# A minibinder against an Arcobacteraceae FtsZ C-terminal domain protein

A phenylalanine on a β-strand lay at the heart of this site, with hydrophobic helix residues on one side and an acidic stretch near the N-terminus on the other. The target was a cell division protein FtsZ C-terminal domain-containing protein from Arcobacteraceae, and the binder was a 91-residue minibinder. Every structure, gain, loss and tie described here was computed, not measured.

Target sequence: MNENIIVDDADYKTILSKGGRVERFSGSFHNNDSEESVLKPIMNDLKYAKGLLVKFTLSNEDLSLGDIEKFMIKINEITNKDAAIIFGVYYEDLKAGTFKCDILISGLPEN

Starting binder: MEDSVKIEKVEVDGEPTFRVTLKSDSEELELSVPVSKAREKIRSLKDGEVLQFNARSEDGSHVSVFAKNGSYLAMIYKNGERLLVVLEKVN

Folding the sequences together gives this model.
């Protein structure tokens, strides 16, 4: 089994199967950025989502990072309580003290 | 009652299966996923080791698990319910 594949095509299908409108969020942030500031651009979308696929990419130099816990807690708190959420954590050679967050949001209401 | 996550490898109808049990103050949630569908082997964790996988059942239930340094983070979805469990090491 390939240990480097955390989120695969079946996971994407699970989230995309929620239907509705789809949005993508991507950004690079500093470890000291608050959860609220990172998530601010999509807070309204999270409130109405039916599915989320959350990918964190961390620096290889960040050996221990409790930030995943605090971000997932915040995401869980603000996201529509009926929404399915899948997440994965990846490591890359990023600038120390930074991370990337990529979120696929599905099931949003049509305009 | 403290939140807890238990991940077991059991046999269900002759098939190896991961059983994930989550308990919270008000609820217990169980998910069974055949090993053949797991993307990453479950194994004993040592300090510094990371265990991470996503798994799915036929009924549309799924779980994302990230575990490191004796702590577990699990996001479970079953029967239209979502549960995030954060488990710190028990002394």
């Amino acid at each position: 089994m390939n240990e480097n594949i955390i989120v695969d095509d079946a996971d994407y299908k699970t989230i995309l199967s929620k239907g509705g409108r789809v949005e993508r969020f991507s950004g690079s942030f500093h470890n000291n950025d608050s959860e609220e500031s990172v998530l601010k651009p999509i807070m309204n979308d999270l409130k109405y989502a039916k599915g989320l696929l959350v990918k964190f990419t961390l620096s290889n130099e960040d050996l221990s990072l409790g930030d995943i816990e605090k971000f997932m807690i915040k995401i869980n708190e603000i996201t529509n309580k009926d929404a399915a959420i899948i997440f994965g954590v990846y490591y890359e050679d990023l600038k120390a003290g930074t991370f990337k967050c990529d979120i696929l949001i599905s099931g949003l209401p049509e305009n | 009652m403290e939140d807890s996550v238990k991940i077991e490898k059991v046999e269900v109808d002759g098939e190896p299966t991961f059983r994930v049990t989550l308990k919270s103050d008000s609820e217990e949630l169980e998910l069974s996923v055949p090993v053949s569908k797991a993307r990453e082997k479950i194994r004993s964790l040592k300090d510094g080791e990371v265990l991470q996988f996503n798994a799915r059942s036929e009924d549309g239930s799924h779980v994302s698990v990230f575990a490191k340094n004796g702590s577990y983070l699990a996001m479970i979805y079953k029967n239209g319910e979502r549960l995030l469990v954060v488990l710190e090491k028990v002394n």

Each trial mutated the template, meaning the best binder up to that point, and was compared with it.

## The target strand around Phe87

Trial 1 changed arginine 43 to asparagine, glutamine 52 to methionine, arginine 56 to asparagine and methionine 75 to phenylalanine. As a result, much predicted affinity was lost, and the complex could not be modelled reliably. Binder Gln52 had hydrogen-bonded to the backbone of target Val89, which methionine's side chain cannot do. Binder Arg56 had bonded to target Thr14 and binder Met75 had rested on target Ile85 and Phe87, so several causes were possible.

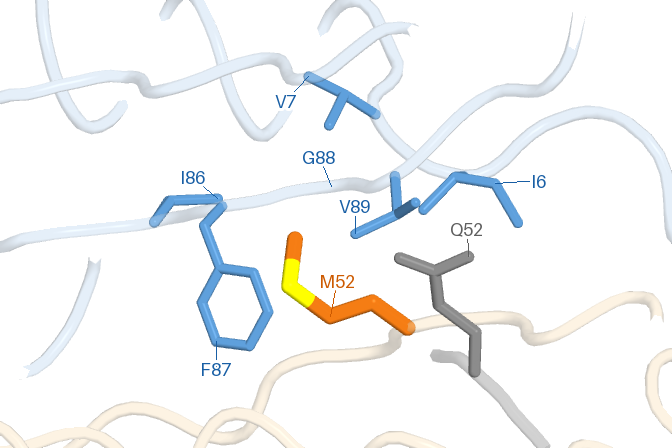
Glutamine 52 to methionine near target Ile6 and Val89, with the old side chain gray, the new one orange and target residues blue. The close-ups each come from a single predicted structure, whose polar contacts are dashed; the discussion ignores those that don't recur across predictions.

After trial 2, asparagine 54 to tyrosine and serine 71 to aspartate, the binder showed a large predicted loss and no dependable placement. Binder Asn54 had bridged the backbones of target Ile6 and Phe87, a job for which tyrosine was probably too bulky. Binder Ser71 had made no lasting contact.

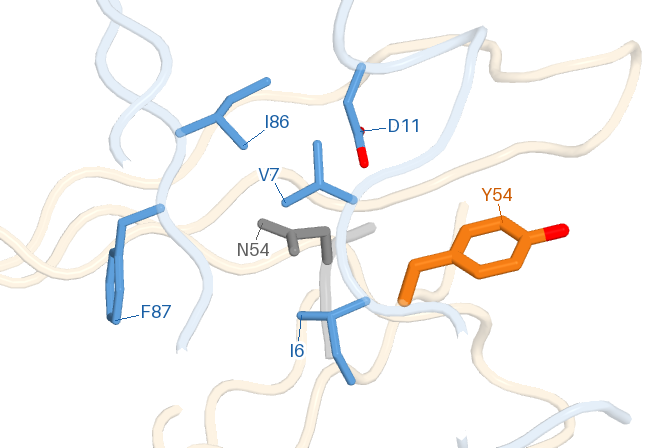
Asparagine 54 to tyrosine near target Ile6 and Phe87.

## The helix around Asn76 and the adjoining strand

Trial 3 carried arginine 82 to alanine and leucine 84 to aspartate; predicted affinity decreased sharply, leaving the binding mode unresolved. Binder Arg82 had hydrogen-bonded to the backbone of target Asn76, Thr79, Asn80 and Ala83, where a helix ends in a loop. Alanine offered no such donors, while aspartate put a charge where binder Leu84 had covered target Met72 and Ile73.

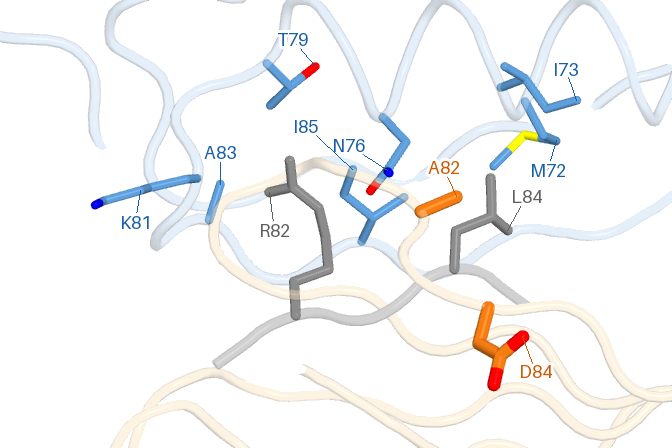
Arginine 82 to alanine and leucine 84 to aspartate near target Ile73, Asn76 and Thr79.

With serine 64 to arginine and tyrosine 77 to phenylalanine in trial 4, much predicted affinity was lost and no trustworthy complex emerged. Binder Ser64 had sat against target Phe87 and bonded to its backbone, a spot plausibly too tight for arginine. Binder Tyr77, which had lain over target Ala83 and Ala84, gave up only its hydroxyl.

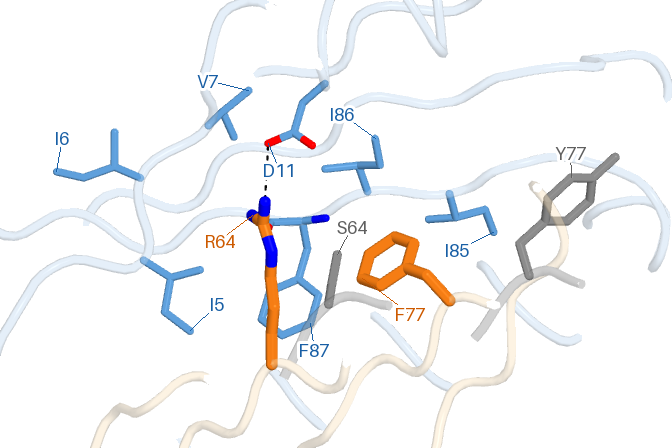
Serine 64 to arginine and tyrosine 77 to phenylalanine near target Ile85, Ile86 and Phe87.

After trial 5, arginine 39 to lysine, asparagine 54 to valine, tyrosine 77 to glutamate and leucine 84 to methionine, the binder showed a steep predicted loss and an uncertain placement. Binder Arg39 had formed salt bridges with target Asp8 and Asp11. Lysine kept that charge, but valine could not replace the side-chain hydrogen bonds of binder Asn54.

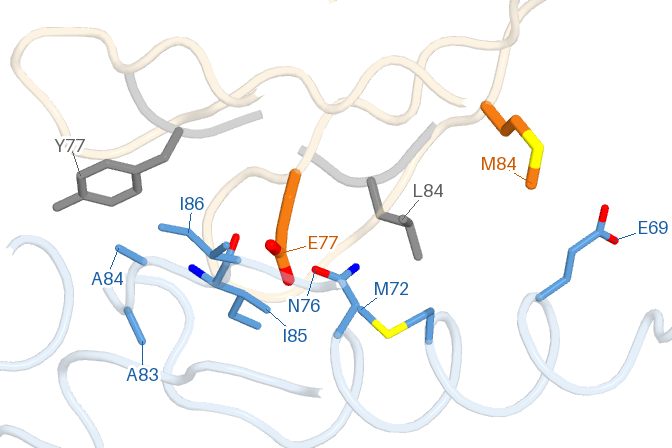
Leucine 84 to methionine and tyrosine 77 to glutamate near target Met72, Asn76 and Ala84.

## The loop from Thr79 to Ala83

Trial 6 combined arginine 39 to glutamine, lysine 68 to arginine, arginine 82 to methionine and valine 86 to isoleucine; predicted affinity decreased greatly, with no reliable complex. Both replaced arginines lost the charge that had suited the target's aspartates and loop backbone. The other mutations were conservative, at binder positions that had met target Leu63 (68) and Glu69 and Ile73 (86).

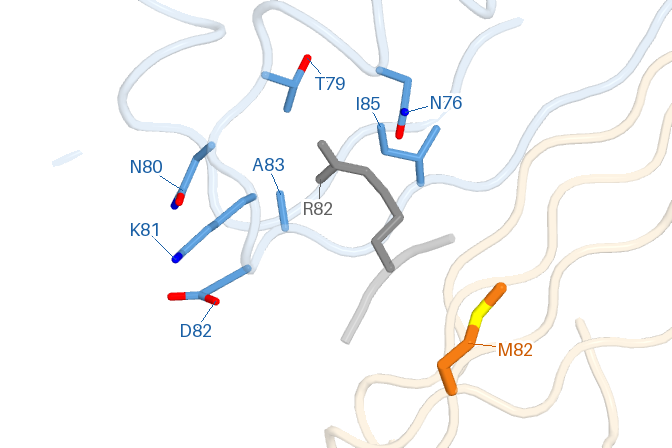
Arginine 82 to methionine near target Asn76, Thr79 and Asn80.

As a result of lysine 41 to glutamine and arginine 82 to glutamine in trial 7, predicted affinity fell heavily and the binder found no convincing position. Binder Lys41 had had no stable partner, so suspicion fell on position 82. Glutamine can donate hydrogen bonds, but is shorter than arginine and neutral.

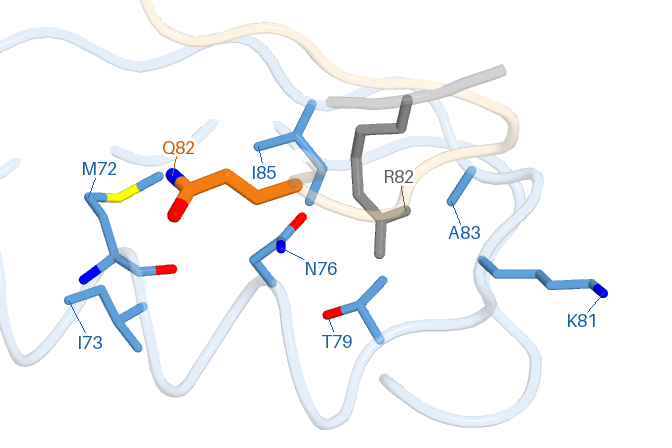
Arginine 82 to glutamine near target Asn76, Thr79 and Ala83.

After trial 8, glutamate 40 to lysine, glutamine 52 to isoleucine, tyrosine 77 to leucine and arginine 82 to lysine, the binder showed a large predicted loss and could not be placed with confidence. Lysine kept the charge at binder position 82 but lacked arginine's broad fan of donors. Isoleucine also removed the side chain that had bonded to target Val89, so the blame could not be divided.

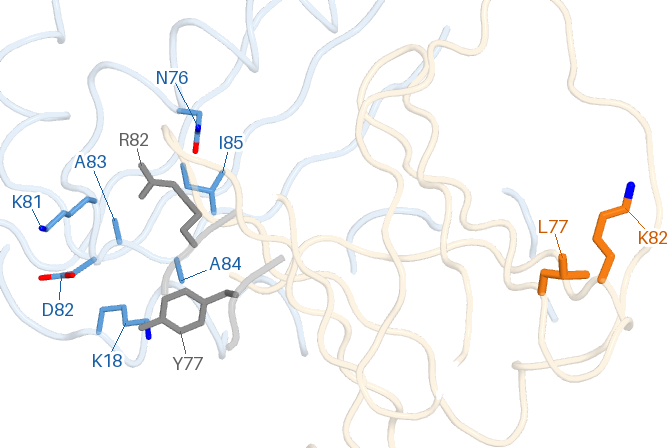
Arginine 82 to lysine and tyrosine 77 to leucine near target Asn76, Ala83 and Ala84.

Trial 9 carried arginine 39 to methionine and arginine 82 to glycine; predicted affinity decreased sharply, without a credible binding mode. The pair removed the binder's likely polar anchors at target Asp8 and Asp11 and at the loop, and glycine may also have loosened the binder's strand.

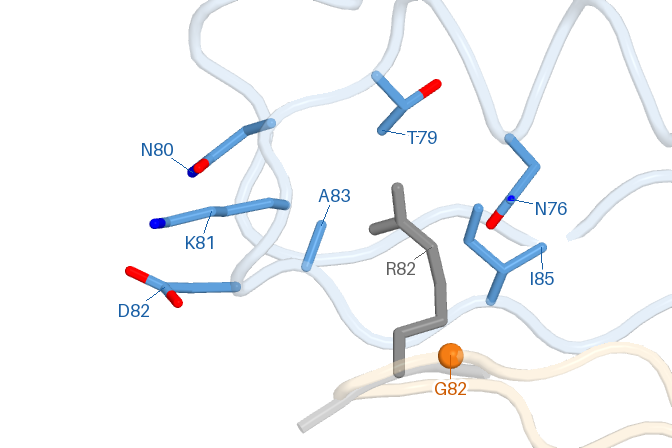
Arginine 82 to glycine near target Thr79, Asn80 and Ala83.

## The N-terminal stretch and the patch around Val89

As a result of glutamate 40 to isoleucine and lysine 41 to glutamate in trial 10, much predicted affinity was gained, and this variant became the template. Neither old residue had held the target. Binder Glu41 now leaned on target Ile6, which binder Ile40 only grazed, while binder Arg43 reached target Tyr91 and binder Leu45 met target Leu63. Although small contacts with target Gly88 and Asn76 lapsed, this binder strand seemed better seated, perhaps helped by isoleucine's preference for strands.

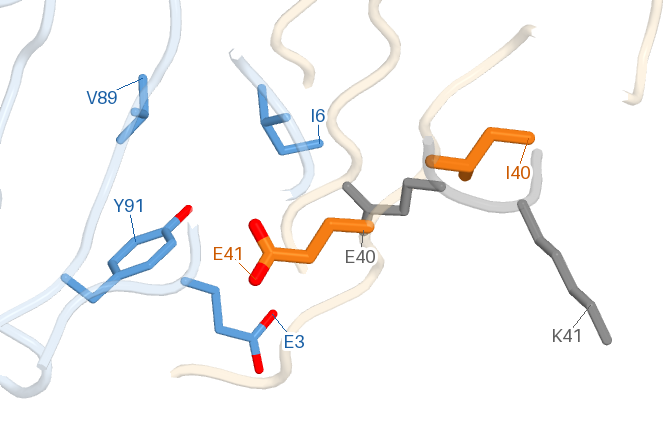
Lysine 41 to glutamate and glutamate 40 to isoleucine near target Ile6, Val89 and Tyr91.

After trial 11, isoleucine 40 to proline, glutamate 41 to lysine, arginine 43 to leucine and glutamine 52 to asparagine, the binder showed a predicted loss relative to the template. Binder Lys41 left target Ile6 and merely brushed Asn4, and binder Leu43 did not reach target Tyr91. Binder Asn52 kept the backbone bond to target Val89 but less of the surface contact. Proline may also have disturbed the strand.

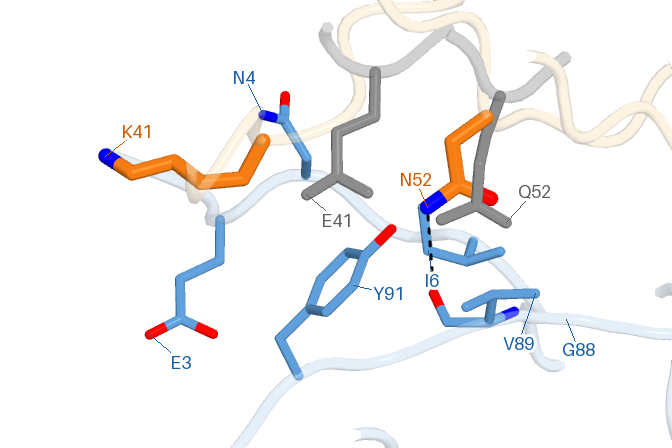
Glutamine 52 to asparagine and glutamate 41 to lysine near target Asn4, Ile6 and Val89.

Trial 12 paired arginine 56 to glutamate with phenylalanine 66 to leucine; predicted affinity decreased greatly. In this template, binder Arg56 had formed salt bridges with target Asp8 and Asp11, and binder Phe66 had nestled among target Leu65, Ile68, Phe87 and Val89. The binder shifted and neither new residue held a contact, plausibly because glutamate was repelled by the aspartates.

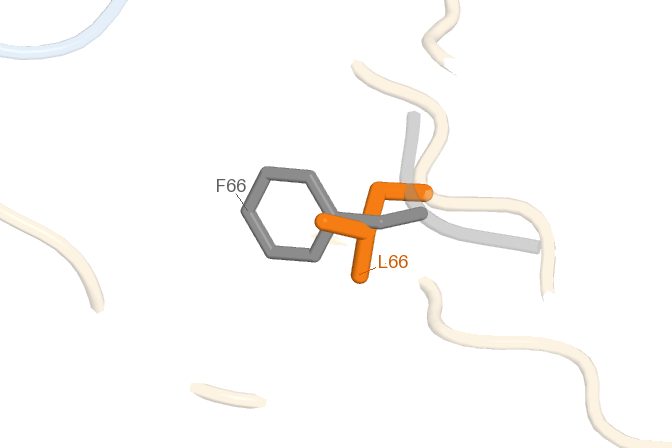
Phenylalanine 66 to leucine, with no target residue near enough to be drawn.

## The rim from Glu69 to Ile85

With aspartate 3 to serine, tyrosine 77 to threonine, leucine 83 to tyrosine and glutamate 88 to arginine in trial 13, much predicted affinity was lost. Binder Arg88 replaced a like-charge pairing with a salt bridge to target Glu69, but binder Thr77 only skimmed target Ala84 and Ile85. Binder Arg56 lost its salt bridges, and binder Lys68 its bond to target Leu63. Positions 3 and 83 made no contact, and the cause of these distant losses was unclear.

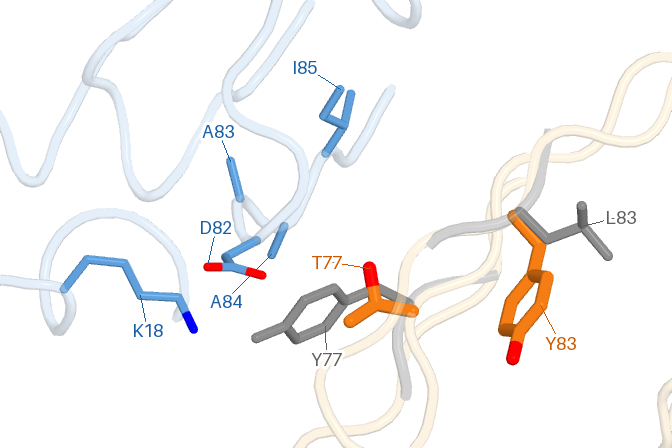
Tyrosine 77 to threonine and leucine 83 to tyrosine near target Ala83, Ala84 and Ile85.

After trial 14, asparagine 54 to leucine and arginine 82 to histidine, the binder showed a steep predicted loss and no reliable placement. Leucine resembled binder Asn54 in size but could not bond to the backbone of target Phe87, and histidine was probably too short to span the target loop.

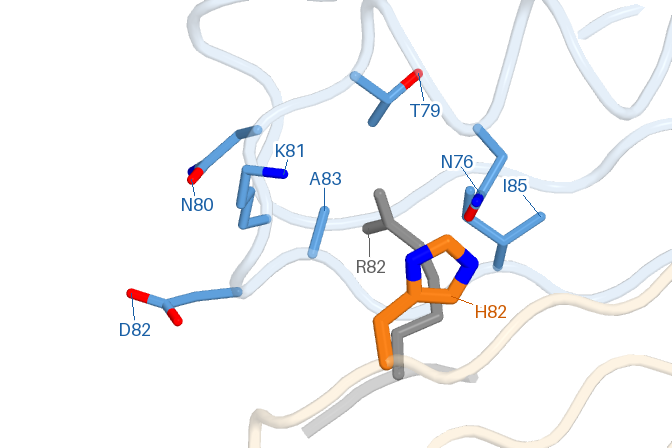
Arginine 82 to histidine near target Asn76, Thr79 and Ala83.

Trial 15 combined valine 33 to alanine, alanine 67 to serine, tyrosine 77 to asparagine and glutamate 88 to lysine; predicted affinity increased, and the variant became the template. Binder Asn77 gave up contact with target Ala83 but bonded to the backbone of Ile85. Binder Lys88 turned likely repulsion from target Glu69 into a salt bridge, and binder His62 gained a bond to target Asp11. Positions 33 and 67 stayed off the target, and no single mutation could be credited.

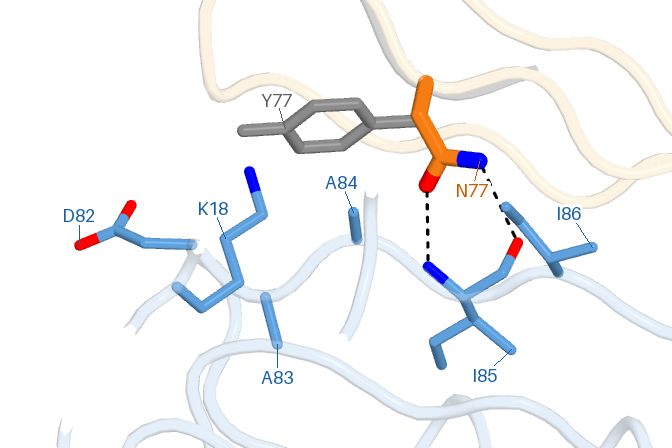
Tyrosine 77 to asparagine near target Ala84 and Ile85.

## The hydrophobic face and its borders

As a result of phenylalanine 66 to leucine and serine 71 to aspartate in trial 16, predicted affinity fell heavily. Binder Leu66 kept target Leu65, Ile68 and Phe87 but lost Val89. Binder Ser71 had lightly touched target Leu65 and Glu69, neighbours unlikely to welcome a negative charge.

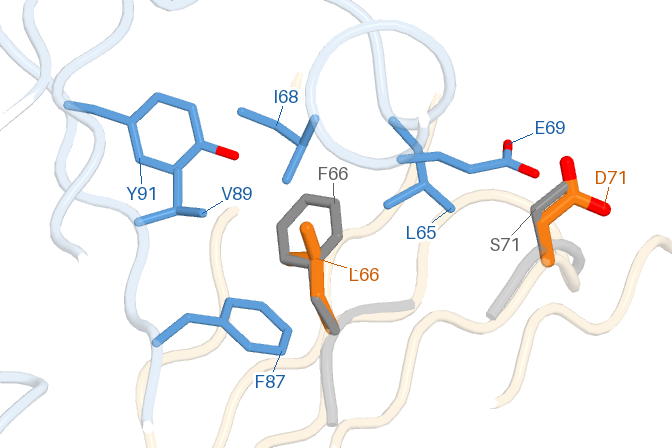
Phenylalanine 66 to leucine and serine 71 to aspartate near target Leu65, Glu69 and Val89.

After trial 17, phenylalanine 66 to leucine and valine 90 to glutamate, the binder showed approximate parity in predicted affinity, and the template was kept. Binder Leu66 retained the phenylalanine's partners, and position 90 stayed off the target. Leucine therefore seemed tolerable, which implicated the accompanying binder Glu56 in trial 12 and Asp71 in trial 16.

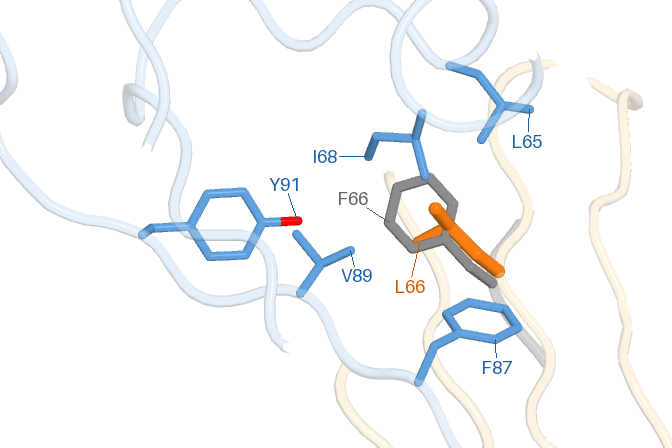
Phenylalanine 66 to leucine near target Leu65, Ile68, Phe87 and Val89.

Trial 18 carried arginine 39 to tyrosine, lysine 46 to glutamine, asparagine 54 to isoleucine and leucine 73 to phenylalanine; predicted affinity decreased sharply and the complex was unresolved. The first three removed side chains that had bonded to target Asp8 and Asp11, Glu61, and the Ile6 backbone, respectively. Phenylalanine may have crowded the space binder Leu73 had filled among target Ile68, Met72 and Phe87.

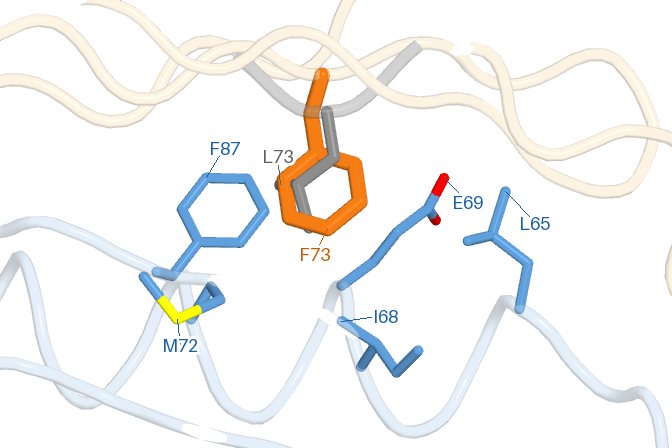
Leucine 73 to phenylalanine near target Ile68, Met72 and Phe87.

With alanine 33 to valine, isoleucine 42 to proline, asparagine 77 to threonine and lysine 88 to arginine in trial 19, predicted affinity was lost. Binder Thr77 kept the bond to target Ile85, and binder Arg88 the salt bridge, although packing against target Glu69 thinned. These contacts explained little, and proline may have distorted the binder strand at position 42.

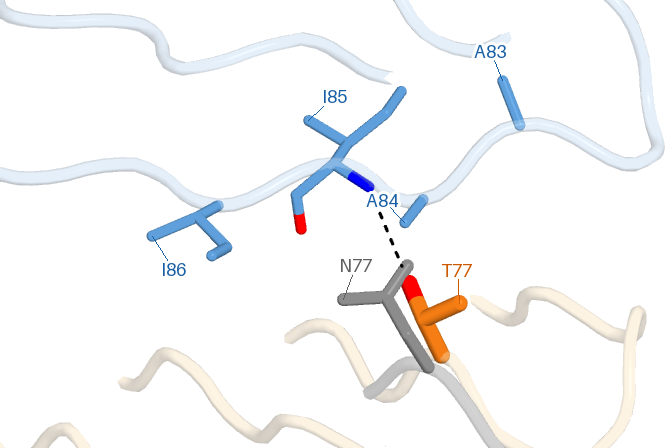
Asparagine 77 to threonine near target Ala84 and Ile85.

## The whole interface

The best design came from trial 15. It carried Ile40 and Glu41 from trial 10 together with Ala33, Ser67, Asn77 and Lys88. Its interface was confidently modelled, and its predicted binding was far better than that of the starting binder.

Final binder: MEDSVKIEKVEVDGEPTFRVTLKSDSEELELSAPVSKARIEIRSLKDGEVLQFNARSEDGSHVSVFSKNGSYLAMINKNGERLLVVLKKVN

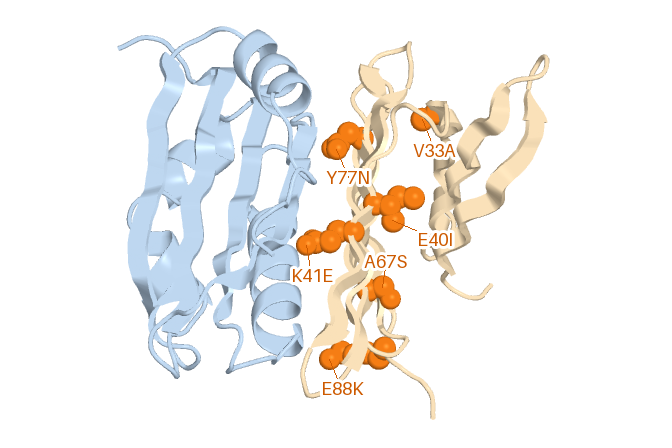
The final complex, with the target pale blue, the binder pale orange and side chains that differ from the start as orange spheres.

The predictions favored a hydrophobic centre, with binder Phe66 (or leucine), Leu73 and Met75 around target Phe87, and binder Leu84 and Val86 against the helix at target Ile73. Around it they favored polar side chains that bond to exposed target backbone: binder Gln52, Asn54, Ser64, Asn77 and Arg82. Every variant that replaced Asn54 or Arg82 fared far worse, though always with other mutations present.

The target's acidic rim suited positive binder residues, with Arg39 and Arg56 at target Asp8 and Asp11, Lys46 at target Glu61 and Lys88 at target Glu69. Binder Ile40 and Glu41 were favored as a pair beside target Ile6. With the caution that mutations came in groups, the predictions argued against acidic residues at binder positions 56, 71 and 84, bulky ones at 54 and 64, and proline in the strand at 40 or 42.